# A minibinder against a Cro/CI family regulator

The target is a Cro/CI family transcriptional regulator from Bacillota, possibly a single domain of it. Its binding site combines a hydrophobic helical surface, a loop with exposed backbone, and a rim of charged and polar side chains.

Target sequence: MKFYSRLKYLRLEARLSQADVAKVLSCSQVGYSMYELGKRKISVEKLILLSKMYHTSMDYMVGLTDEREPRSGRYRRA

Starting binder, 75 residues: MLSEFEKGAKAYLLYSLGIDLPKYDRKKVEKVVKRIVKKYFGKLGKKKKSKFTVEDVQKYADKIKKAKEEVLKEL

All structures and outcomes described here are computed predictions, not measurements.

At the start, Y12, Y15 and S16 of binder helix 1 gather around target M58. Binder F52 and V54, on the approach to helix 3 and at its start, form main-chain hydrogen bonds with target V44 and I42. Farther along helix 3, K68 pairs with target D59. Each variant is made from, and compared with, the best design so far, called the reference.

## The helical faces

With V54F+K68M introduced, the predicted affinity falls. Phenylalanine at binder position 54 reaches target Y4 and K41 but leaves L47 and V62, suggesting that the ring cannot sit where valine does. Uncharged M68 gives up the salt bridge to target D59. The starting design remains the reference.

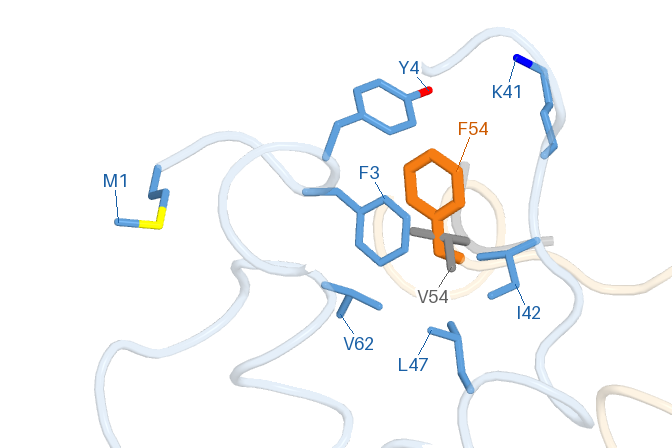
V54F near target F3, I42, L47 and V62, with the old side chain gray, the new one orange and target residues blue. In every panel, a dashed line is a polar contact in that particular model; the text counts only contacts that most of the models share.

The Y15V+V32I variant is set against the reference, and its computed binding is superior. Binder V15 keeps target I48 and M58 while releasing the polar S51 and K52, so a compact hydrophobe may be all this patch needs. Position 32, in helix 2, makes no lasting contact, though its contribution cannot be separated. Both mutations are carried forward.

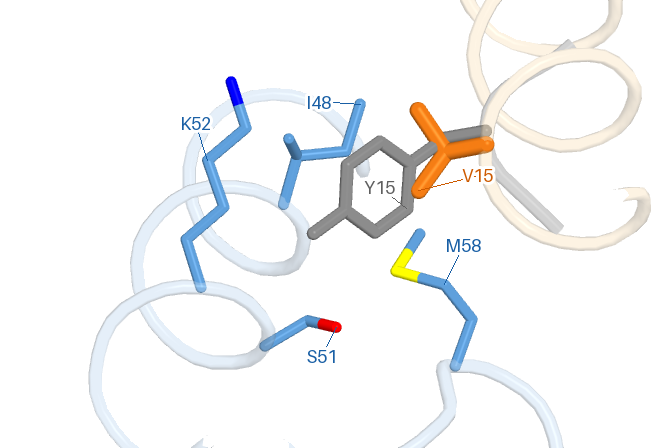
Y15V beside target I48, S51, K52 and M58.

V15S+I19F yields a binder expected to grip the target less firmly. Binder S15 still meets target I48 and M58, but a hydroxyl is probably a poor partner for them. Loop position 19 finds no stable partner with either side chain. Although binder S16 gains a hydrogen bond to target D59, the variant is dropped.

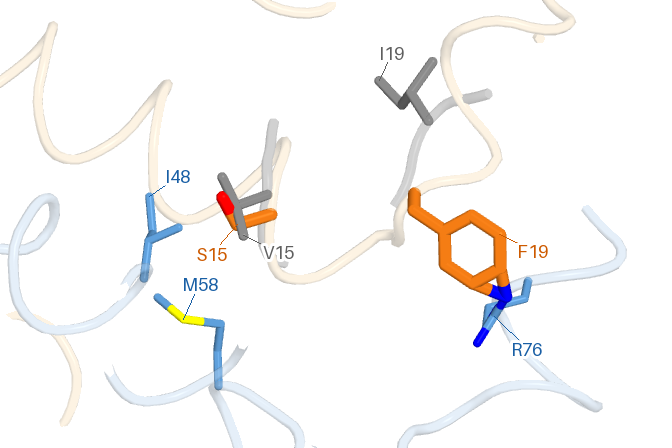
V15S+I19F with target I48, M58 and R76.

For G8A+E55I, predicted binding deteriorates. Binder I55 stays against target K41 but cannot replace glutamate's hydrogen bond to target Y4, while A8 only grazes target V44. The main-chain bond from binder F52 to target V44 also disappears, and either lost bond could matter.

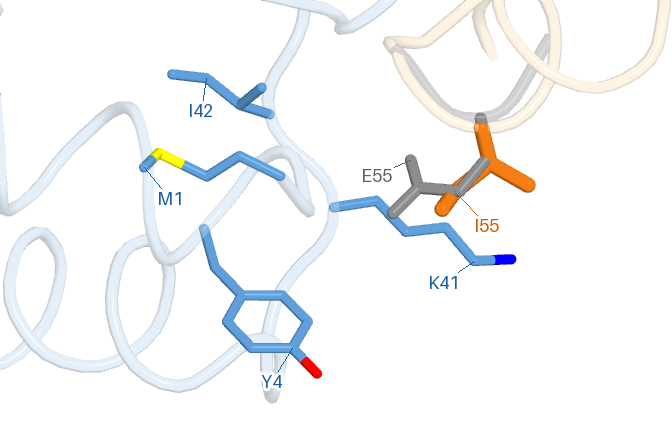
E55I among target M1, Y4, K41 and I42.

## The loop into helix 3

With F52M in place, the modelled affinity rises. Like phenylalanine, methionine rests against target V44 and bonds to its backbone. A flexible chain may fit more comfortably, but the unchanged contacts do not explain the gain. F52M joins the reference.

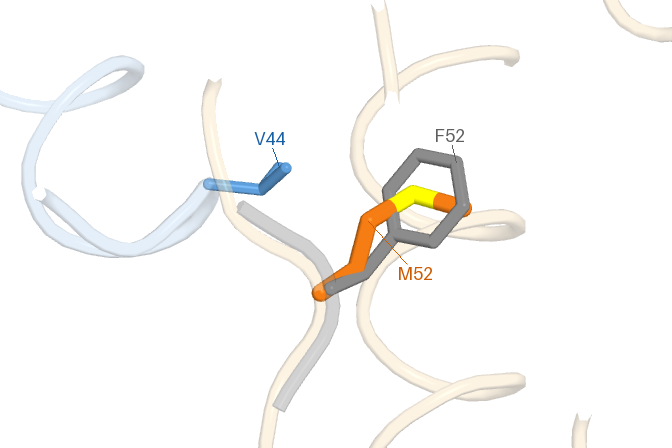
F52M next to target V44.

Set against this reference, K51L+V54E is far inferior in predicted binding. Binder E54 loses all of valine's hydrophobic and backbone contacts and ends up near the like charge of target E45. The binder shifts on the target, with position 51 moving from target S43 to I48 and helix 1 losing some packing. The cost of burying a carboxylate is a plausible cause.

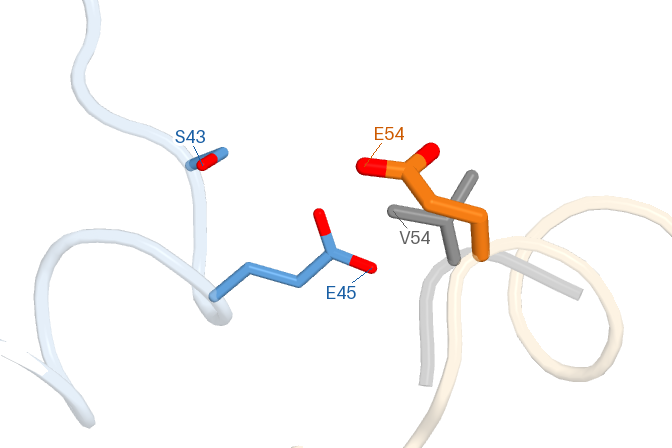
V54E near target S43 and E45, with the old binder laid onto the new pose.

## Along the binder's helices

A11P gives a binder predicted to hold the target less firmly. Alanine only brushes target V44 and I48, whereas proline settles against I48, but neighbouring binder Y12 loses target V62. Proline lacks the amide hydrogen that a helix uses and may distort helix 1.

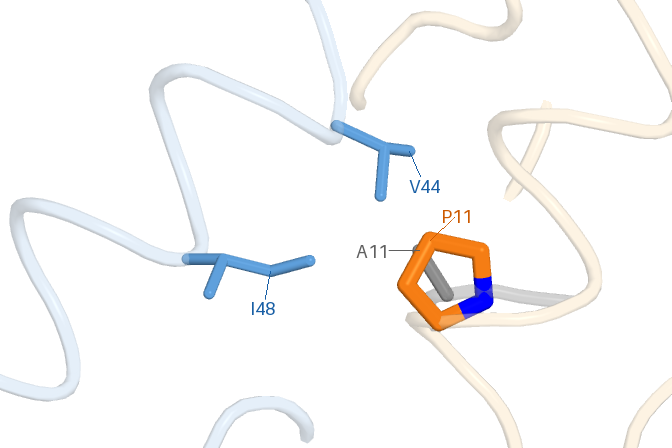
A11P beside target V44 and I48.

For V33I, computed binding holds steady. Neither side chain at this helix 2 position engages the target, consistent with a conservative change away from the interface. The reference keeps V33.

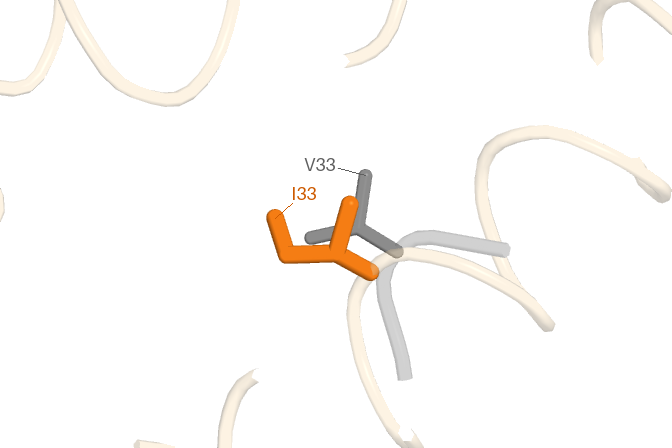
V33I, with no target residue close enough to draw.

With Y12F+A61I introduced, the expected affinity drops. Without its hydroxyl, binder residue 12 cannot hydrogen-bond to target D59. The ring retains target V44, M58 and V62 but loses L47, and binder S16 parts from target M58. Binder position 61 meets target L64 either way, so the missing hydroxyl is the likelier cause, though it is not tested alone.

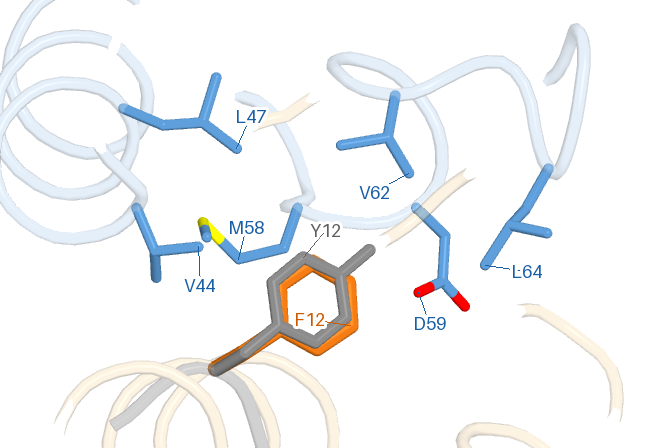
Y12F among target V44, L47, M58, D59, V62 and L64.

## The rim of the interface

The I19L+Q58V variant proves superior to the reference in modelled binding. In helix 3, V58 trades glutamine's hydrogen bond to the backbone of target V62 for nonpolar contact with target M1. In the loop after helix 1, L19 now lies against target Y75. Nearby, binder D20 forms a salt bridge with target K52, and binder Y24 bonds to the backbone of target G73. The wider footprint probably explains the gain, and both mutations are kept.

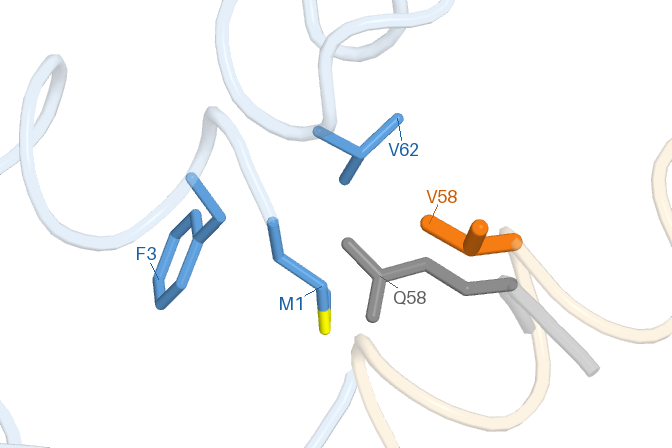
Q58V with target M1, F3 and V62.

K7H yields a binder predicted to grip about as firmly as the reference. Both side chains at this helix 1 position merely skim target E45. Binder L17 and L19, which lean on target Y75 in the reference, lose that packing at no evident cost. The mutation is not adopted.

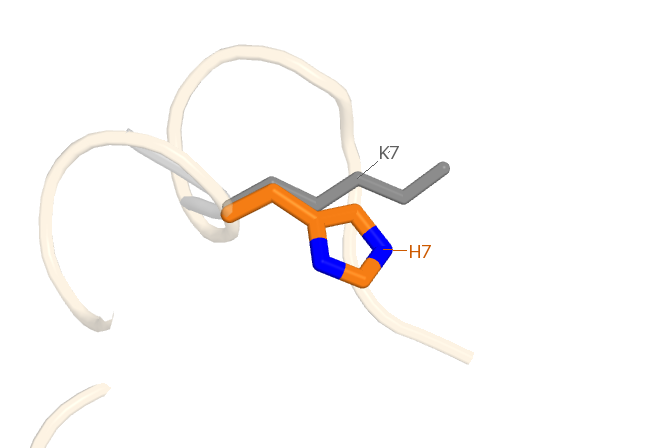
K7H, with no target residue near enough to show.

For K23G, predicted binding is essentially unchanged. This loop lysine makes only glancing contact with target S72, G73 and R74, so glycine seems to forfeit little, even though binder L17 stops leaning on target Y75. The reference keeps K23.

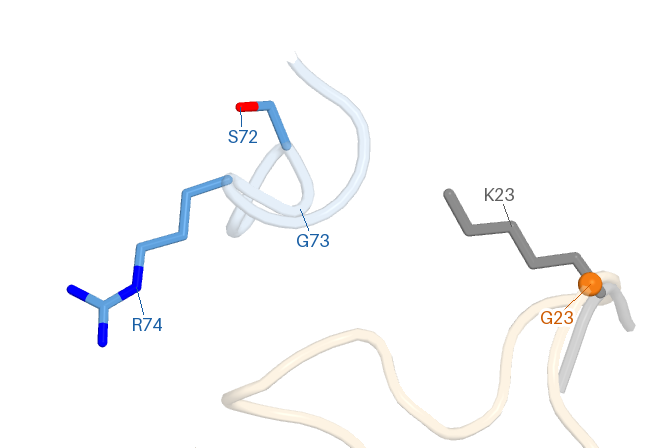
K23G beside target S72, G73 and R74.

## The hydrophobic centre and its polar neighbours

With K51R+V54L introduced, the computed affinity falls sharply. Binder L54 keeps the backbone bond to target I42 but exchanges target L47 for M1, as though the longer chain sits differently. Binder R51 still meets target S43 but lies near the positive charge of target K46. Binder Y12 also loses target L47, and binder L17 loses its packing and backbone hydrogen bond with target Y75. Both poor fit and repulsion may contribute.

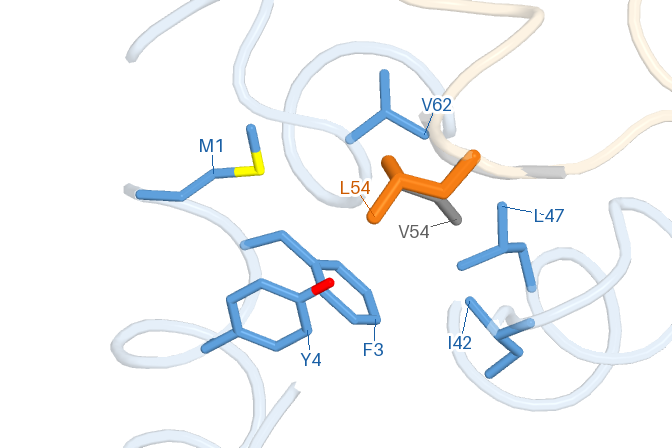
V54L among target M1, F3, Y4, I42, L47 and V62.

Compared with the reference, M52H+V54I is far inferior in expected binding. Both positions keep their partners, so local contacts do not explain the size of the drop. Histidine may be too polar beside target V44, or isoleucine too bulky for valine's place. Farther away, binder L17 and L19 let go of target Y75.

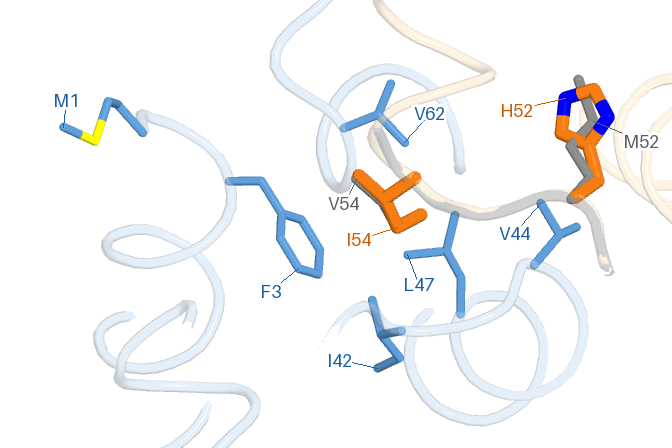
M52H+V54I with target F3, I42, V44, L47 and V62.

K68M alone yields a binder modelled to grip less firmly. Methionine hardly reaches target D59 and R71, the salt bridge to D59 is gone, and binder L17 and L19 detach from target Y75. Now separated from V54F, this mutation suggests that the charge pair is worth preserving.

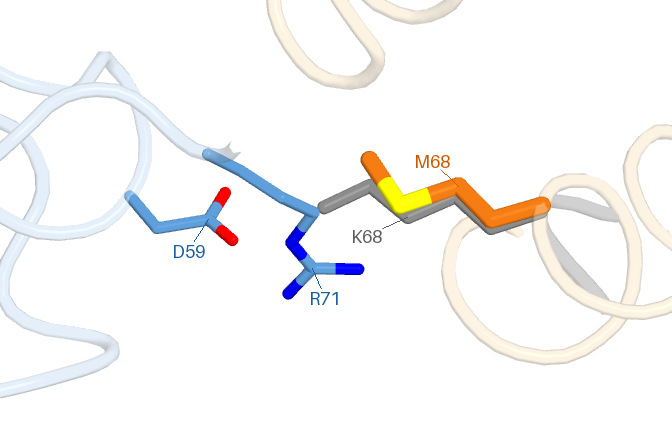
K68M near target D59 and R71.

For Y12Q+V58M, predicted binding deteriorates greatly. Binder Q12 reproduces neither tyrosine's close fit against target V44, L47 and M58 nor its bond to D59. The binder changes position, its V15 leaving target M58 and its L17 leaving target Y75. The new methionine in helix 3 keeps target M1 and adds V62, apparently too little to offset the missing ring.

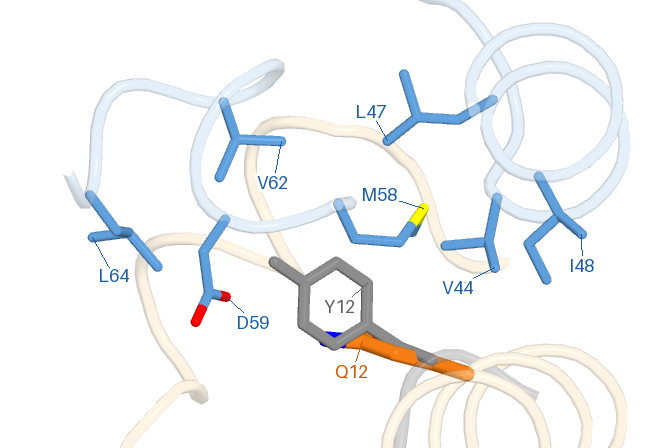
Y12Q among target V44, L47, I48, M58 and D59.

With V15I+E55Y introduced, the modelled affinity declines. Binder I15 touches target I48 and M58, as valine does. Binder Y55 loses the hydrogen bond to target Y4 and scarcely meets M1 and K41, while binder L17 and L19 release target Y75. As with E55I, losing glutamate is a plausible cause, but a second mutation is again present.

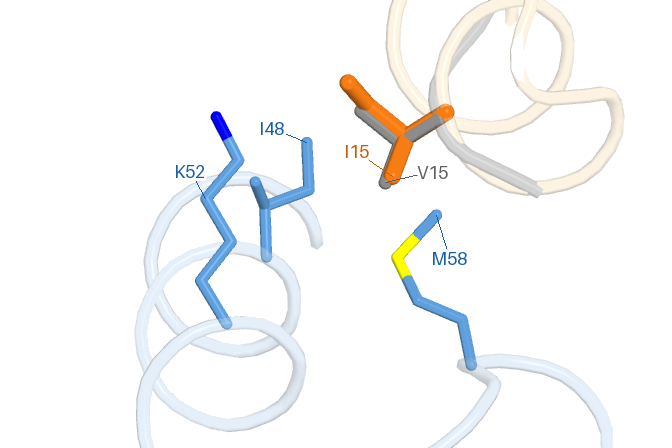
V15I beside target I48, K52 and M58.

## The whole interface

The best design carries Y15V+I19L+V32I+F52M+Q58V. It is predicted to bind far better than the starting design, and its interface is modelled with confidence.

Final sequence: MLSEFEKGAKAYLLVSLGLDLPKYDRKKVEKIVKRIVKKYFGKLGKKKKSKMTVEDVVKYADKIKKAKEEVLKEL

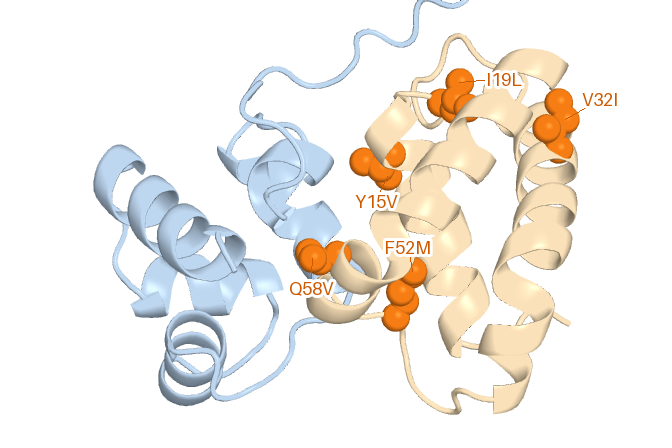
The final complex, with the target pale blue, the binder pale orange and side chains that differ from the start as orange spheres.

The predictions favor a binder built around positions 54 and 12. Valine at 54 fits among target F3, I42, L47 and V62, and every variant with a larger or charged residue there fares worse, although each has a second mutation. Tyrosine at 12 offers a ring to the hydrophobic surface and a hydroxyl to target D59, which also pairs with binder K68.

Around these, the predictions favor methionine at 52 with its backbone bond to target V44, a small hydrophobe at 15, and glutamate at 55 facing target Y4. Leucine at 19 and valine at 58 are favored as a pair, extending the interface toward both ends of the target chain. Binder positions 7, 23 and 33 tolerate the changes tried. The choices to avoid appear to be bulk or charge at 54, proline at 11, serine at 15, and loss of the polar groups at 12, 55 and 68.